An arginine-rich protein surface poses a chemical problem: a binder must accommodate long, positively charged side chains and exposed backbone while finding nonpolar surface to bury. Here that surface belongs to the ribonuclease P protein component of Herpetosiphon aurantiacus, and the binder is a helical miniprotein of 67 residues.

Target sequence: MQRSQRLRSPRDFRRVREGGRTWSHPLLVLSVAPARANRVRCGIVVRKSLGTAVERNRYKRQVREATRLVYDQIRPGWDVIFIVRAGFRTAAWEQIQQAVSRLLQQAQLWHDREQPSQEDRHG

Starting binder: PPDLTDEEEDLFFLYFFLRQLEHHSKDPELRRKAAELIEEVRRILRERSGSYFEELDKQISEVVASQ

This is the structural model for those sequences.
Amino acid sequence: MQRSQRLRSPRDFRRVREGGRTWSHPLLVLSVAPARANRVRCGIVVRKSLGTAVERNRYKRQVREATRLVYDQIRPGWDVIFIVRAGFRTAAWEQIQQAVSRLLQQAQLWHDREQPSQEDRHG
Amino acid sequence: PPDLTDEEEDLFFLYFFLRQLEHHSKDPELRRKAAELIEEVRRILRERSGSYFEELDKQISEVVASQ
């Protein structure tokens, strides 16, 4: 996942976390808020209570990879965060992929086809 | 489609927050005040961002109302 696709500033995290709308899955919570057009920025939160620094970094990498695989199917113009839950620690890779996709579909941020831009030719 | 300025992005985020308050707040006074502010912000966004606002407003409605 490219650095421009990551949610990085504390202000942006707070906006999404405190002002966003959320959906829950046993593995992850998704929170979303509108942002700039033509992109998606993704942030990942893993509380210290879920594991050691090494384990938490592994969880972050797994969520980033699952998100990377579906990045082009996420509606542009949205900032999203995934908050890792305790059930994630024992989840199989396929369950993680399904959780990411399911949450995005529930949030109405999934689209079945890549769109090269938000602008239609007929305006 | 244009990249929004920081101020325009903030205005869309304010709109999204107001829509969430109107739809989900347990406080009837906050819902009423949110509805008033929504109408004012909607006028501004239509003037500045016309078709982009209409497209994003559809998405906001879906996101705010989804289960």
């Amino acid at each position: 996942m490219q650095r421009s696709q990551r949610l990085r500033s504390p202000r942006d995290f707070r906006r999404v976390r405190e002002g966003g709308r959320t959906w829950s899955h046993p593995l992850l919570v998704l929170s979303v808020a509108p942002a700039r057009a033509n992109r998606v920025r993704c942030g990942i939160v893993v509380r210290k209570s879920l594991g050691t620094a090494v384990e938490r970094n592994r969880y972050k990498r797994q969520v980033r990879e699952a998100t990377r695989l579906v990045y082009d199917q996420i509606r542009p113009g949205w900032d999203v965060i995934f908050i890792v839950r305790a059930g994630f620690r024992t989840a199989a890779w396929e369950q993680i992929q399904q959780a990411v996709s399911r949450l995005l579909q529930q949030a109405q941020l999934w689209h079945d086809r890549e769109q090269p831009s938000q602008e239609d030719r007929h305006g | 489609p244009p990249d929004l300025t920081d101020e325009e992005e903030d205005l869309f985020f304010l709109y999204f927050f107001l829509r969430q308050l109107e739809h989900h707040s347990k406080d009837p006074e906050l819902r009423r005040k949110a509805a008033e502010l929504i109408e004012e912000v909607r006028r501004i966004l239509r003037e500045r961002s016309g078709s982009y606002f209409e497209e994003l407003d559809k998405q906001i409605s879906e996101v705010v109302a989804s289960q």

All structures and binding effects here are computed estimates, which only experiments could confirm. Each step is compared with the baseline, the best design so far.

## Step 1: E62R

What comes of reversing a charge in the binder's third helix with E62R?

The design ranks better and becomes the baseline. Glutamate forms a salt bridge with target R75, whereas arginine puts a like charge beside it and rests against target Q108. Binder V63 also gains contact with target L109. The added packing may outweigh the lost charge pair.

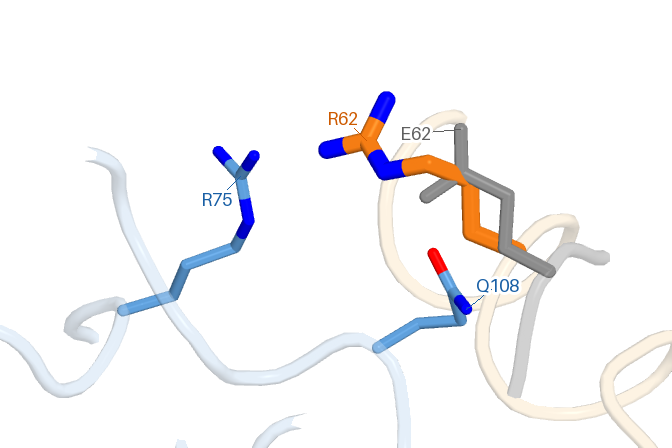
E62R is shown with the old side chain in gray, the new one in orange, and target R75 and Q108 in blue. Dashes in these pictures mark polar contacts in a single prediction; the text goes by what most predictions agree on, which may be fewer bonds.

## Step 2: D3N

Does it matter if D3N removes a charge from the binder's opening loop?

The ranking hardly moves, so the baseline stays. Aspartate only grazes target R36, A37 and R39, and asparagine grazes R36 and A37, suggesting that little depends on this side chain here.

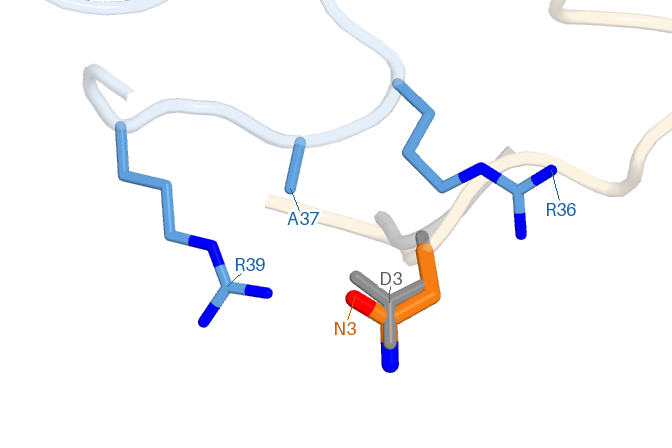
D3N is shown near target R36, A37 and R39.

## Step 3: L56M

How does L56M, an exchange of hydrophobic residues in helix 3, fare?

The modelled interaction gets much stronger, and the edit is kept. Both residues lie against target P34 and W78. Unbranched, flexible methionine may fit that surface more closely, but the contacts do not explain so large a gain. Binder V63 even loses target L109, and binder Q67 loses a hydrogen bond to target W23.

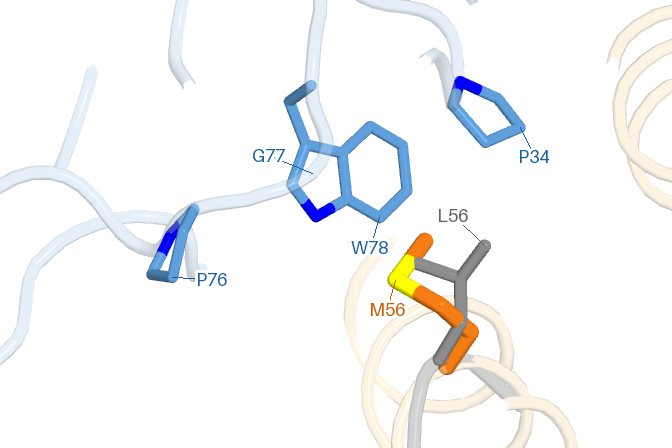
L56M appears beside target P34, P76, G77 and W78.

## Step 4: F17R

What happens when F17R replaces a ring in helix 1 with a positive charge?

The variant ranks about the same and is set aside. Phenylalanine just brushes target G19, while arginine contacts G19 and G20 and hydrogen-bonds to the target backbone at E18. Contacts shift elsewhere too, and losses such as the salt bridge from binder D10 to target R15 may offset the gains.

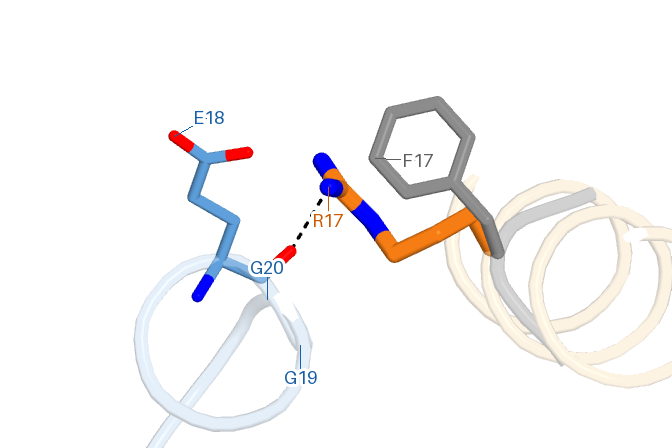
F17R is drawn with target E18, G19 and G20.

## Step 5: F16I

How does the design respond to F16I, which puts a branched aliphatic residue in helix 1?

It ranks far worse, and F16 stays. The phenylalanine ring nestles among target G20, R21, A33, P34 and W78, whereas the isoleucine variant cannot be placed reliably on the target. Hydrophobicity alone seems insufficient without the ring's breadth and reach.

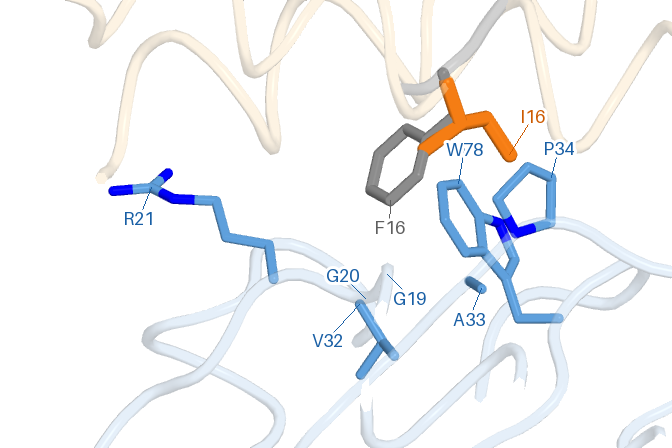
The F16I variant is laid onto the earlier design's pose, with target G19, G20, R21, V32, A33, P34 and W78.

## Step 6: F13A

What follows when F13A trims away the ring one turn earlier?

The modelled interaction is essentially unchanged, and the baseline stands. Phenylalanine touches target R15, G19 and A33, but alanine reaches only R15. New hydrogen bonds from binder L4 and E9 to the backbone of target R36 may compensate.

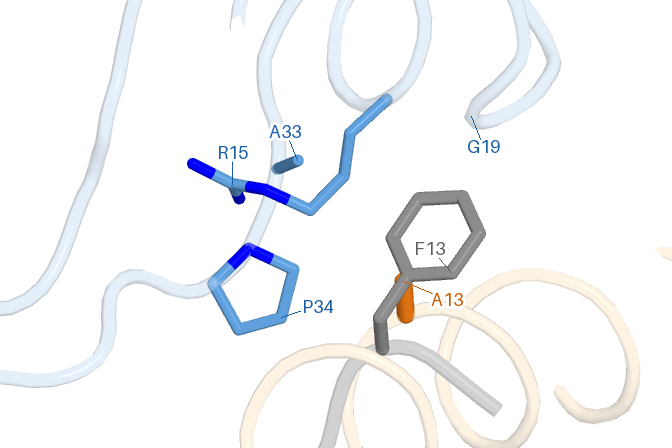
F13A is shown with target R15, G19, A33 and P34.

## Step 7: V64M

What does V64M, a longer side chain near the end of helix 3, do?

It makes the modelled interaction much weaker and is dropped. Either residue hydrogen-bonds to target R21 through its own backbone, and binder Q67 gains a bond to target W23. These contacts leave the large loss unexplained.

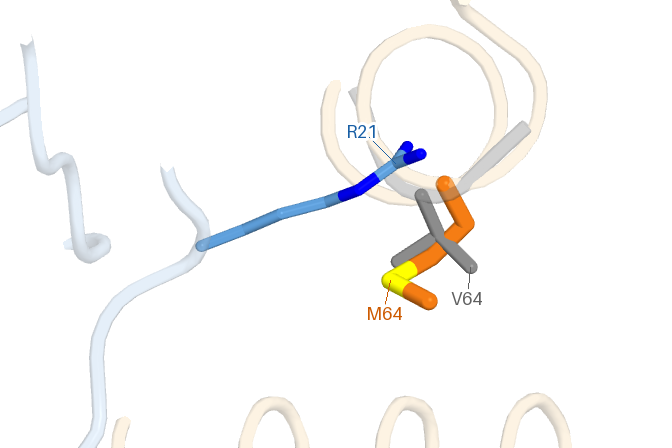
V64M appears next to target R21.

## Step 8: H24D

Where does H24D, which adds an acid to helix 1, rank?

It ranks better and is carried forward. Histidine makes only glancing contact with target R21, while aspartate forms a salt bridge with it, a plausible source of the gain. Around that arginine, binder Q20 gains a hydrogen bond and V64 gains packing, although binder V63 and S66 lose their backbone bonds to it.

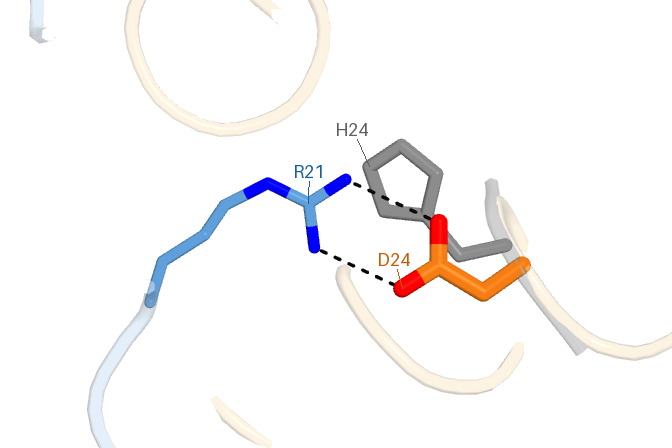
H24D is drawn beside target R21.

## Step 9: S66L

What is the effect of making the end of helix 3 less polar with S66L?

The modelled interaction gets weaker, so serine stays. Serine hydrogen-bonds to target W23 and the backbone of target Q106. Leucine preserves contact with target Q108 and adds a backbone bond to target R21, but loses both original bonds, while binder Q67 lets go of target T22 and W23. A small hydroxyl group probably suits this spot better.

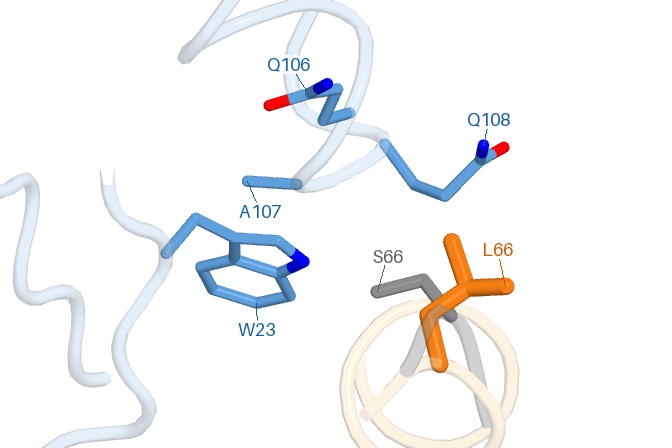
S66L is shown among target W23, Q106, A107 and Q108.

## Step 10: F17R

How does F17R fare on a baseline that now carries D24?

This time it ranks better and joins the baseline. Arginine again replaces a faint contact with packing against target G19 and a hydrogen bond to the backbone of target E18. Binder L4, Y52 and Q59 gain contacts with target R36, N38 and R75, respectively. The edit now costs no contacts elsewhere, which may explain the different outcome.

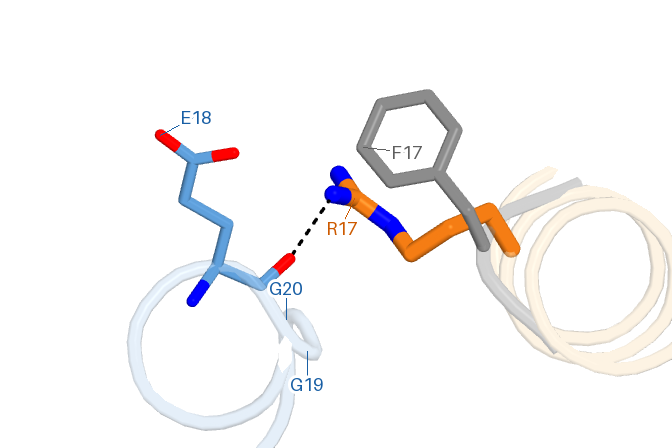
F17R appears with target E18, G19 and G20.

## Step 11: F13T

What happens when F13T puts a small polar residue in helix 1?

The design ranks worse, and F13 is retained. The ring covers target R15, E18, G19 and A33, of which threonine keeps only R15. Since alanine is tolerated on an earlier baseline, lost bulk is an incomplete explanation. Threonine's lower helix propensity or the changed surroundings may contribute.

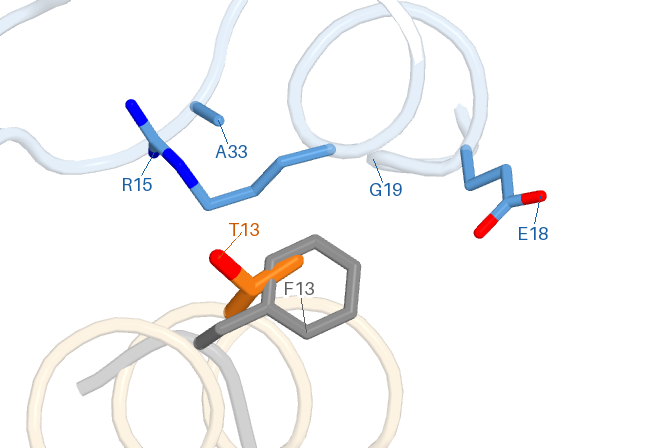
F13T is drawn against target R15, E18, G19 and A33.

## Step 12: Q20W

What does Q20W, a bulky aromatic in helix 1, do to the ranking?

The variant ranks far worse and is discarded. Glutamine hydrogen-bonds to the backbone of target G19 and lies along G20 and R21. Tryptophan keeps only the R21 contact, suggesting that a slim polar side chain better matches this stretch of target backbone.

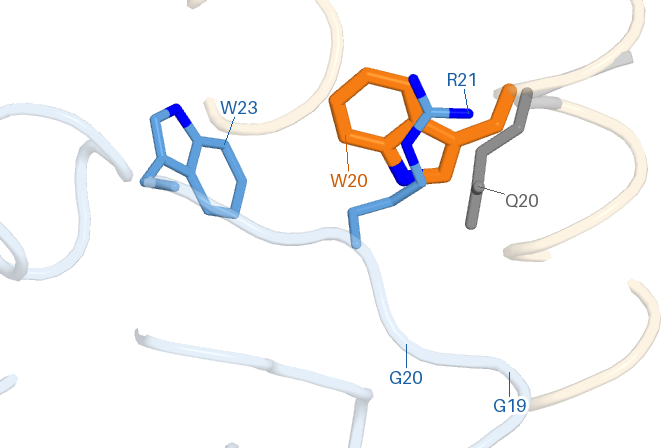
Q20W is shown near target G19, G20, R21 and W23.

## Step 13: D24Y

How does D24Y, trading the helix 1 acid for a neutral ring, compare?

The modelled interaction weakens, so D24 remains. Tyrosine leans on target R21 but cannot form aspartate's salt bridge. With histidine also ranking below aspartate, negative charge appears to be what this position rewards.

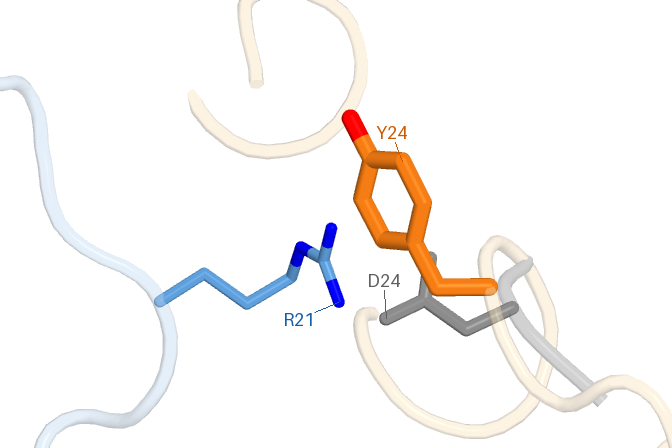
D24Y appears alongside target R21.

## Step 14: Q59L

Does Q59L, a nonpolar replacement in helix 3, change the ranking?

The two designs rank about level, and glutamine stays. Both residues contact target R75 and W78. Leucine gives up a hydrogen bond to W78 but also reaches target Q108 and L109, so extra packing may balance the lost bond.

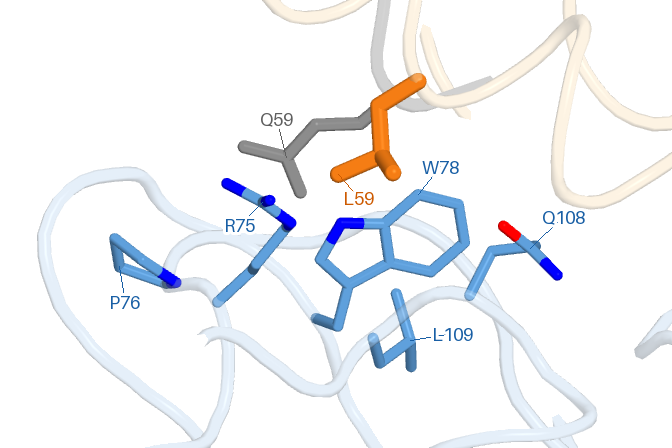
Q59L is drawn with target R75, P76, W78, Q108 and L109.

## Step 15: F16H

What results from F16H, which gives this helix 1 position a different aromatic ring?

The modelled interaction gets far weaker, and the baseline is kept. Phenylalanine now spans target G19, V32, A33, P34 and W78, while the smaller, more polar histidine holds only P34 and W78. Together with F16I, this suggests a need for a ring that is both broad and nonpolar.

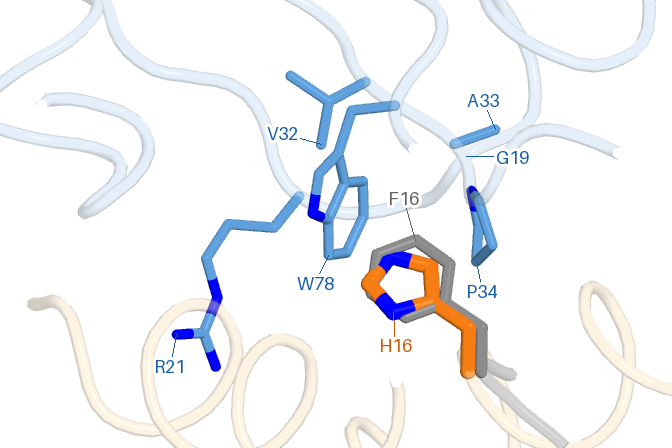
F16H is shown among target G19, R21, V32, A33, P34 and W78.

## Step 16: D6W

What happens when D6W swaps an acid for a large ring early in helix 1?

The design ranks about the same, and the edit is not adopted. Aspartate forms a salt bridge with target R36, whereas tryptophan finds no lasting partner. Binder E9 also loses its bridge to R36 but gains one to target R41, so charge pairs at this edge may be replaceable.

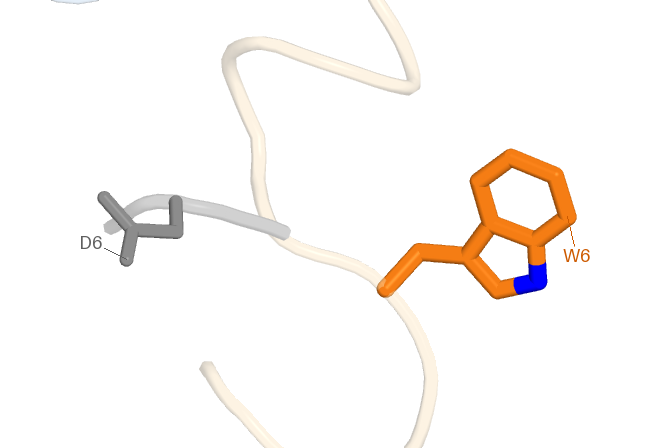
D6W is shown with the old binder laid onto the new pose and no target residue close enough to draw.

## What the predictions favor

The best design overall combines E62R, L56M, H24D and F17R. It ranks far better than the start, and its interface is predicted with confidence.

Final binder: PPDLTDEEEDLFFLYFRLRQLEHDSKDPELRRKAAELIEEVRRILRERSGSYFEEMDKQISRVVASQ

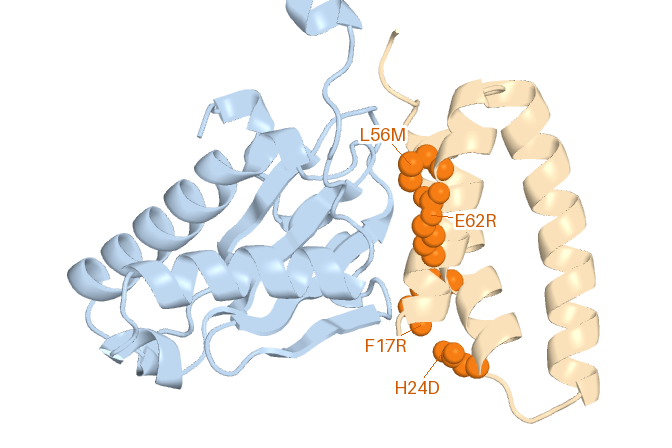
The whole final complex shows the target in pale blue, the binder in pale orange and the side chains that differ from the start as orange spheres.

The predictions favor a nonpolar center over target P34 and W78, with phenylalanine at binder position 16 and methionine at 56, while binder I60 and V63 also cover W78. Around it, they favor specific polar partners: binder D24 for target R21, binder Q20 and R17 for the target backbone at G19 and E18, and binder S66 for target W23. R17 helps only on the baseline containing D24. At binder position 62, arginine ranks above glutamate despite the nearby positive charge.

Binder positions 3, 6 and 59 tolerate the replacements tried, and position 13 accepts alanine on one baseline but suffers with threonine on another. The predictions argue against a smaller or more polar residue at 16, a bulky ring at 20, loss of the acid at 24, methionine at 64 and leucine at 66.